# Designing a minibinder for a winged helix-turn-helix regulator

An arginine projects from a loop between two strands of the target, a winged helix-turn-helix transcriptional regulator from Micrococcales. It marks a site rich in positive charge, against which a 77-residue minibinder is modelled.

Target sequence: MPLSAARSSTGGATTASLELPTATLTHTAAVARLGYALSDHTRTRILLALREAPACPSDLAGALGVSRQVMSNQLSCLRGCGLVESVREGRRTWYRLADDSLAPALDQLLTLTLAVDPNCCGPECTCS

Starting binder: SQYGELAEMVLKYAKKYSEELYEEAKELIEKIEKFESKKVKDEFYDILNEIHINGKDPSKEFIEEILKDLKELLEEN

A model of the two together, with the target as the first chain:
């Protein structure tokens, strides 16, 4: 990149100027929305399936083994977060990732190795 | 029900445009909901999802396209 930088920390100028202005607020909101979407295993499975190809909602529900009601609820969330969009083809609806950058971003997330405390960030987690 | 919120949205927007469109939508939805075939249920579900394609207030013409798709599904089964 970067985006500048991506990297950016090279040059001395840097980090401070990247942290302050309006770009930080915009990118924080977008990343937070993605984080919210990924906090649910079913929504994550939907996004990973759509990363491979667009799909009809009935096919997604069947492939993931969830009811139509569960699928509708999760697609509503994903549309509201701006992560998926629906298009009409023939007389059926197809869902796809809303932005071309999402698939590469999901690819990178899949390479992560996280060392986590199994007693935190689960049902009994008290992180506040 | 498994279709409830999607069907309710189609009815809501049909009613905004006319009582005639609302009654047509209601009749189609009620008839299709009685089918037990997995094929019909899946196609019905995929058609109802069209209500979200424009993201906002669908036009009258778009609601009419949804009803045309429902009518075709009913006629084929």
């Amino acid at each position: 990149m970067p985006l500048s930088a991506a990297r950016s920390s090279t040059g001395g100028a840097t980090t401070a100027s990247l942290e302050l202005p309006t770009a930080t607020l915009t990118h924080t909101a977008a990343v937070a929305r993605l984080g919210y979407a990924l906090s649910d295993h079913t929504r994550t499975r939907i996004l990973l399936a759509l990363r491979e190809a667009p799909a009809c909602p009935s096919d997604l529900a069947g492939a993931l083994g969830v009811s139509r009601q569960v699928m509708s609820n999760q697609l509503s969330c994903l549309r509201g977060c701006g992560l998926v969009e629906s298009v009409r083809e023939g007389r059926r609806t197809w869902y796809r990732l809303a932005d071309d950058s999402l698939a590469p971003a999901l690819d990178q997330l899949l390479t992560l190795t996280l060392a986590v405390d199994p007693n935190c960030c689960g049902p009994e987690c008290t992180c506040s | 029900s498994q279709y409830g919120e999607l069907a309710e949205m189609v009815l809501k927007y049909a009613k905004k445009y006319s009582e005639e469109l609302y009654e047509e939508a209601k009749e189609l939805i009620e008839k299709i909901e009685k089918f037990e075939s997995k094929k019909v249920k899946d196609e019905f579900y995929d058609i109802l999802n069209e209500i979200h394609i424009n993201g906002k207030d669908p036009s009258k013409e778009f609601i009419e396209e949804i009803l045309k798709d429902l009518k075709e599904l009913l006629e084929e089964n």

That arginine, target R91, faces binder E43, E72 and E76. The binder's third helix lies across the site, reaching target P57, S58, R68 and T93, while its fourth helix runs past target R88 and R91.

All structures and outcomes here come from a predictive model, not from measurement, and real binding may differ. Every swap is in the binder, and each variant is compared with the reference, the best design up to that point.

## E5→R, E50→N and I53→R

E5, in helix 1, grazes target Q69 and N73. E50, in helix 3, forms a salt bridge with target R88, and I53, in the following loop, rests on target S86, V87, R88 and T93.

The variant ranks about level with the reference, which stays. N50 trades the salt bridge for hydrogen bonds to target T93 and the R91 backbone, R53 retains most of the strand packing, and R5 finds no lasting partner. Gains and losses may cancel.

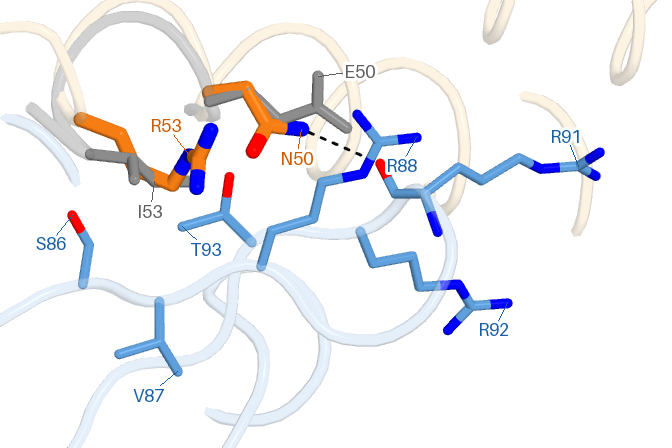
E50→N and I53→R near target S86 to R88 and R91 to T93, with old side chains gray, new ones orange and target residues blue. Dashes in these pictures mark polar contacts in a single prediction; the description keeps to bonds found in a majority of the models.

## L6→Y, E43→P and E50→I

L6, in helix 1, brushes target S72. In helix 3, E43 pairs with target R91 and R92, and E50 with target R88.

This design is expected to be a much weaker binder, and it cannot be placed reliably on the target. Proline may distort the helix, and removing acids may hurt, but the effects cannot be separated.

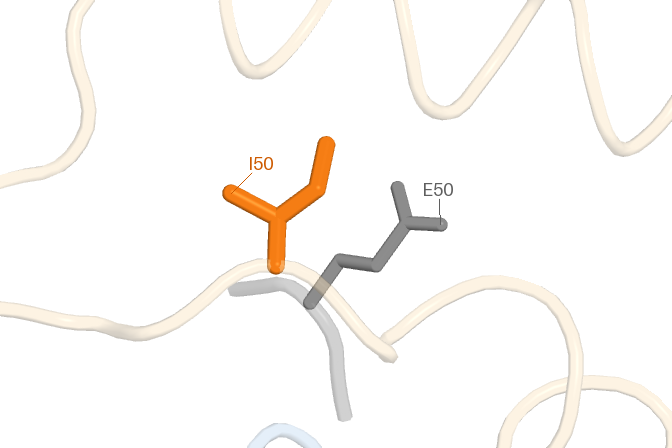
E50→I, with the old binder overlaid on the new pose and no target residue close enough to draw.

## E5→L

E5 lies at the rim, in only light contact with target Q69 and N73.

With leucine there, the design ranks far lower and its pose becomes uncertain. The glutamate's faint contacts do not explain so large a fall.

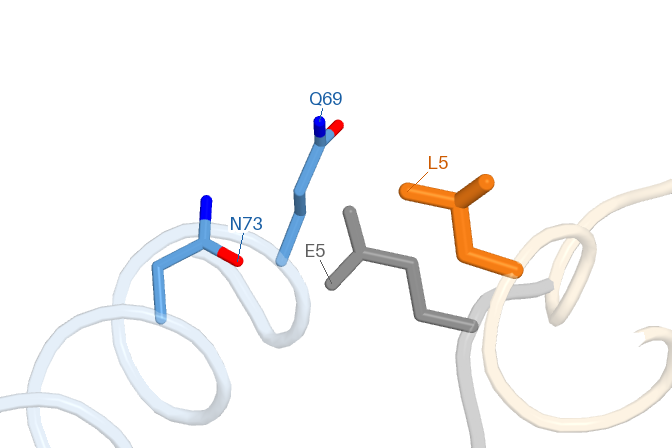
E5→L beside target Q69 and N73.

## D69→L and E76→D

In helix 4, D69 forms a salt bridge with target R88 and leans on R91, while E76 pairs with target R91.

The ranking drops steeply, and no dependable pose emerges. Removing one acid and shortening another plausibly spoils the match to these arginines.

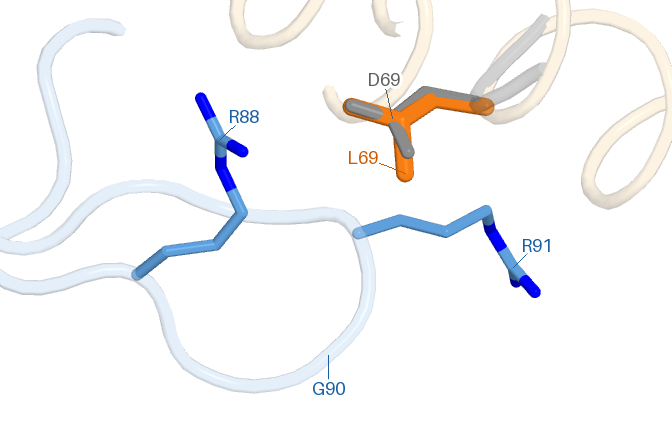
D69→L near target R88, G90 and R91, with the old binder overlaid on the new pose.

## E50→S

Besides pairing with target R88, E50 makes a hydrogen bond from its backbone to target T93.

The serine variant is expected to be a stronger binder and becomes the reference. S50 keeps only the backbone bond, while binder Y3 and K41 now settle against target R68. A smaller side chain may let the helix seat better, and the salt bridge may be dispensable because binder E65 and D69 also serve target R88.

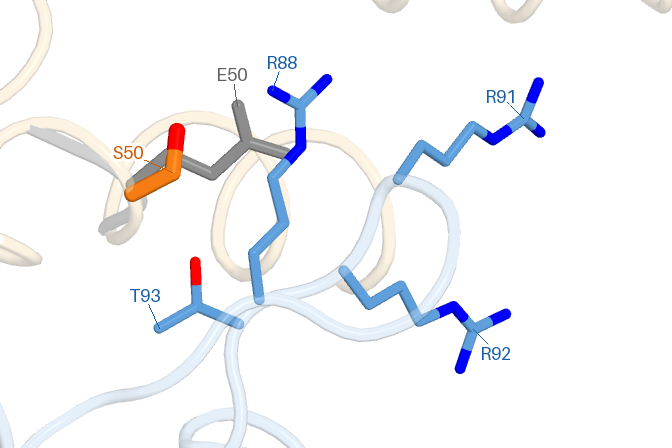
E50→S among target R88, R91, R92 and T93.

## Q2→L, D46→S and E65→Q

Q2, near the chain's start, hydrogen-bonds to target R68, and E65 in helix 4 pairs with target R88. D46, in helix 3, hydrogen-bonds to target S58 and T93 and forms a salt bridge with R92.

Together the swaps rank far lower, leaving the binder's placement in doubt. Disruption of the D46 network is a likely cause, though not an isolated one.

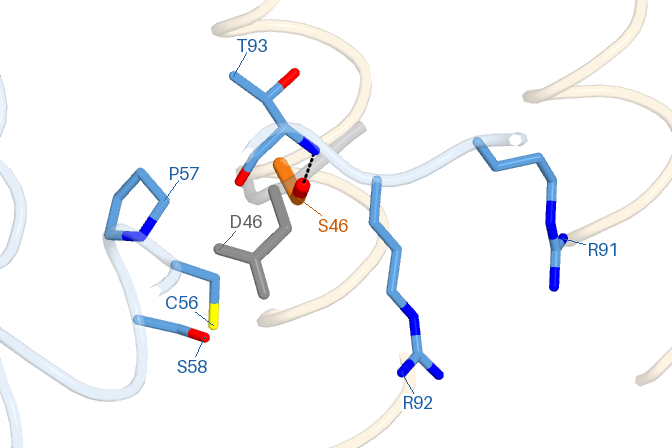
D46→S between target C56 to S58 and R91 to T93.

## E76→W

E76, near the end of the binder, makes a salt bridge with target R91.

A much weaker binder is expected. Tryptophan only skims that arginine, and binder K41 loses contact with target R68. The charge pair appears to matter even at this edge.

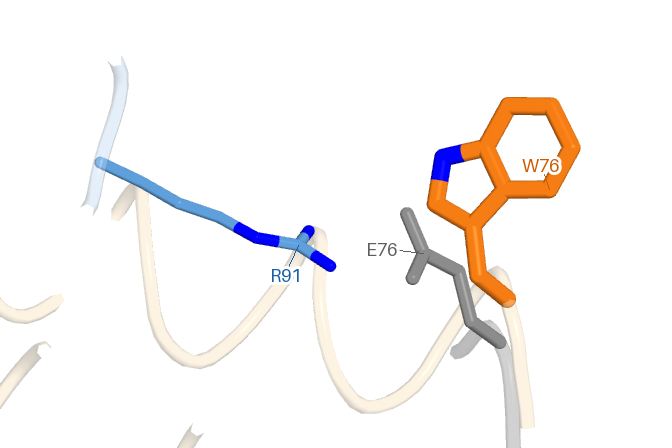
E76→W next to target R91.

## L21→I, D42→E and I53→Q

L21, in helix 2, has no consistent target contact. D42, in helix 3, touches target S58 and pairs with R68, while I53 covers target S86 to R88.

The variant falls far below the reference. I21 stays out of contact, E42 loses the salt bridge, and Q53 leaves the strand. Binder Y3 and K41 also part from target R68. Either the longer acid or the lost hydrophobic packing could be responsible.

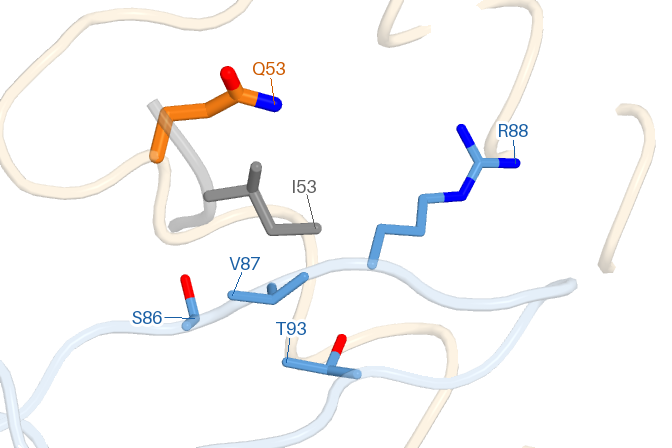
I53→Q with target S86, V87, R88 and T93.

## N49→Y, I53→Y and D69→W

N49, in helix 3, nestles among target P57, T93 and Y95, hydrogen-bonding to the tyrosine. I53 lies on the target strand, and D69 pairs with target R88.

This combination ranks far lower and yields no trustworthy complex. The aromatic rings may be too bulky, and an acid facing the arginines is also gone.

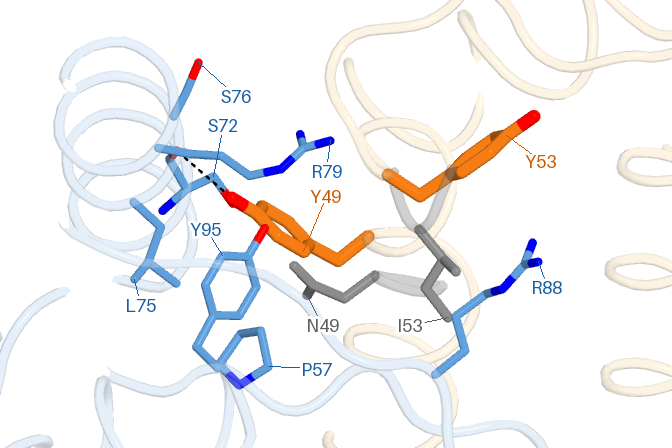
N49→Y and I53→Y amid target P57, S72, R79, R88 and Y95.

## D46→Q

D46 links target S58, through both its backbone and side chain, with target R92 and T93.

Glutamine alone is expected to make a far weaker binder, with no settled pose. Longer and uncharged, it probably cannot reproduce the aspartate's hydrogen bonds and charge pairing.

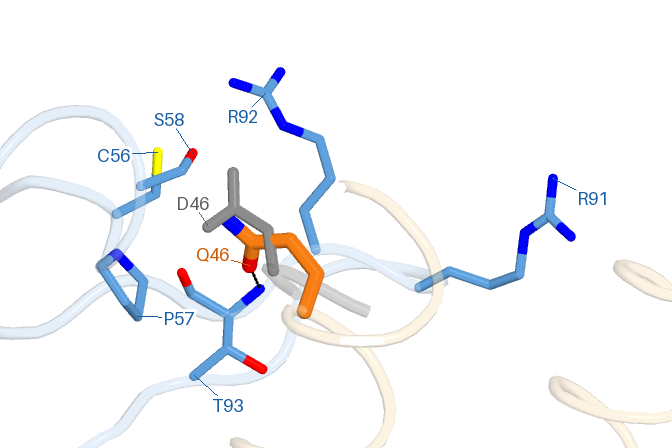
D46→Q near target C56, P57, S58, R92 and T93.

## Q2→P, D42→E and I53→D

Q2 and D42 both engage target R68, by hydrogen bond and salt bridge respectively. I53 sits against target S86 to R88.

The result ranks much lower. P2 lies against target R68, E42 again misses the salt bridge, and D53 exchanges strand packing for a hydrogen bond to target S86. This suggests that charge alone is insufficient at binder position 42, although both tests also made position 53 polar.

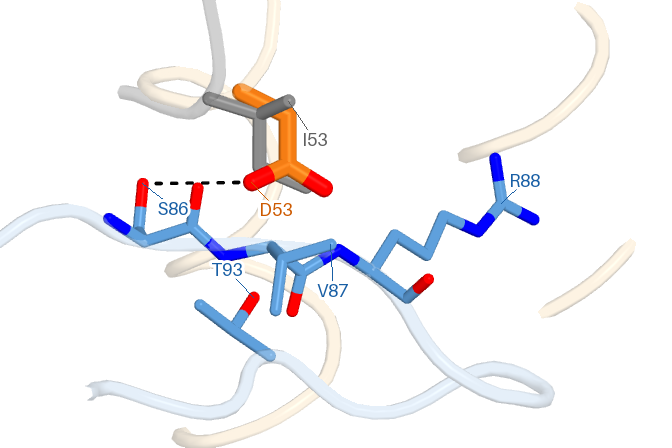
I53→D beside target S86, V87, R88 and T93.

## K38→Q, K41→Y and H52→R

Along helix 3, K38 just reaches target R68, K41 rests against it, and H52 hydrogen-bonds to target R79.

Predicted binding is far weaker, and the pose is unresolved. An arginine facing target R79 may be repelled, but the other swaps could contribute.

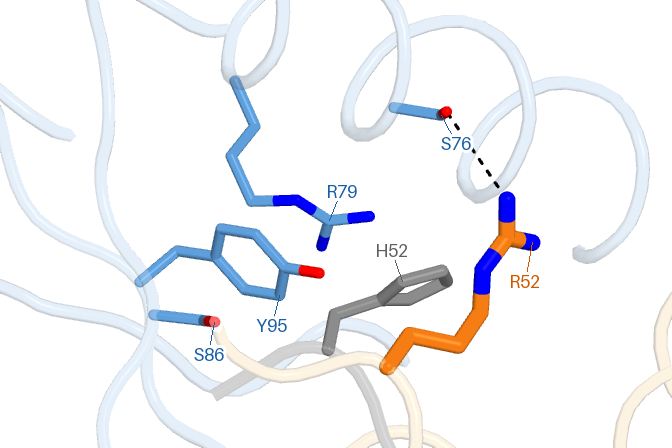
H52→R near target S76, R79, S86 and Y95.

## K41→E and N49→D

K41 touches target R68 despite their like charges, and N49 occupies the niche formed by target P57, T93 and Y95.

The pair ranks higher and is carried forward as the reference. E41 forms a salt bridge with target R68, and D49 preserves the asparagine's contacts, although binder Y45 loses a hydrogen bond to target S72. Added negative charge probably suits this basic surface, but neither swap can be credited alone.

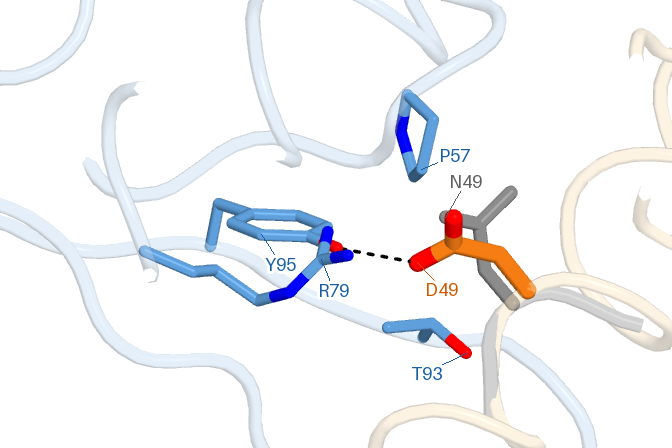
N49→D among target P57, R79, T93 and Y95.

## D46→L

In the updated reference, D46 still joins target S58, R92 and T93.

Leucine sends the design far down the ranking, without a credible pose. Its side chain offers neither charge nor hydrogen bonds. As with serine and glutamine, the likely problem is the missing carboxylate.

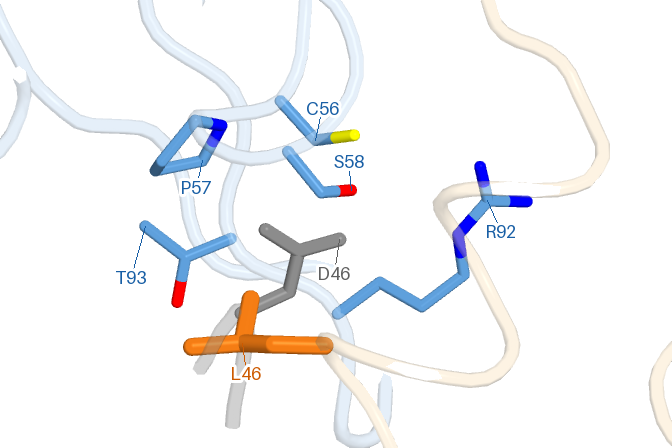
D46→L with target C56, P57, S58, R92 and T93.

## A7→M, E41→K and Y45→F

A7, in helix 1, has no regular target partner, and E41 pairs with target R68. Y45, in helix 3, lies on target P57, S58 and R68 and hydrogen-bonds to the target backbone at R68 and S72.

This variant is expected to be a stronger binder and takes over as the reference. M7 stays off the target, K41 returns to simple packing, and F45 extends its contacts to target M71 and S72. Shedding the hydroxyl may let the ring fit more snugly, though that swap is not isolated. The E41 salt bridge seems inessential.

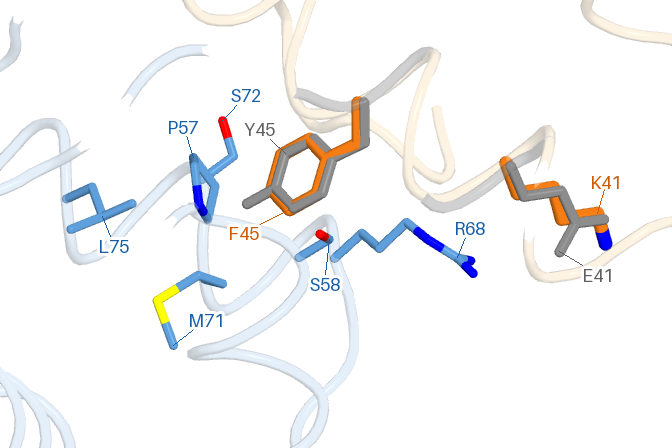
Y45→F and E41→K near target P57, S58, R68, M71 and S72.

## D49→N, S50→E and D57→E

D49 sits against target P57, T93 and Y95, and the S50 backbone bonds to target T93. Binder D57, in a loop, makes no sustained contact.

The design ranks far lower, so the reference stands. N49 hydrogen-bonds to target S72 and Y95 but packs less widely, and E50 touches target T93 without regaining R88. Binder D46 loses its backbone-to-backbone bond with target T93, which suggests that helix 3 sits less well.

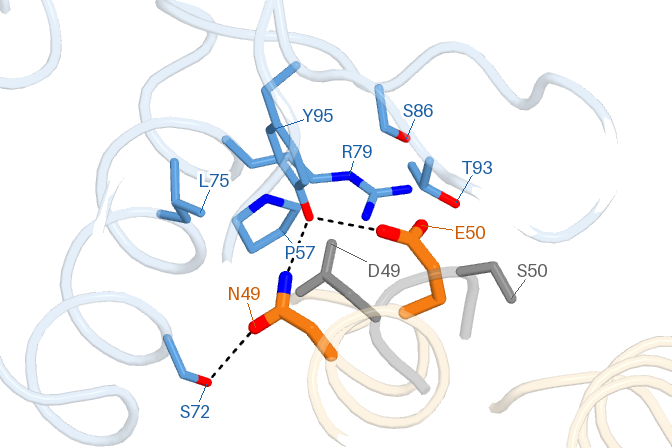
D49→N and S50→E amid target P57, S72, R79, T93 and Y95.

## The design with A7→M, Y45→F, N49→D and E50→S

The best design overall carries these four swaps. It ranks far higher than the start, and its interface is predicted with confidence.

Final binder: SQYGELMEMVLKYAKKYSEELYEEAKELIEKIEKFESKKVKDEFFDILDSIHINGKDPSKEFIEEILKDLKELLEEN

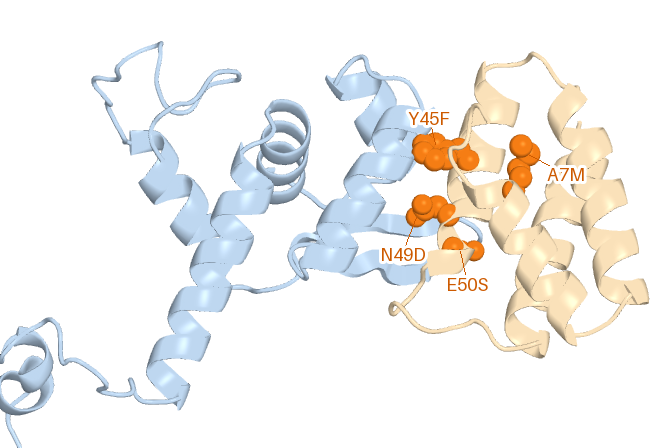
The whole final complex, with the target pale blue, the binder pale orange and side chains that differ from the start as orange spheres.

## What this target wants

The predictions favor an acidic binder face centred on D46, whose short carboxylate fits between target S58 and R92. Around it, they favor D42 for target R68, E65 and D69 for target R88, and E43, E72 and E76 for target R91. A small serine is preferred to glutamate at binder position 50.

On the evidence of combined swaps, they also favor phenylalanine at binder position 45 against target P57 and M71, aspartate at 49 beside target Y95, histidine at 52 by target R79, and hydrophobic isoleucine at 53 on the target strand.

The clearest things to avoid are replacing D46, putting tryptophan at 76 and, for unexplained reasons, leucine at 5. Less certainly, the predictions disfavor proline in helix 3, a longer acid at 42, arginine at 52, glutamine or aspartate at 53, and bulky uncharged residues at 49 or 69.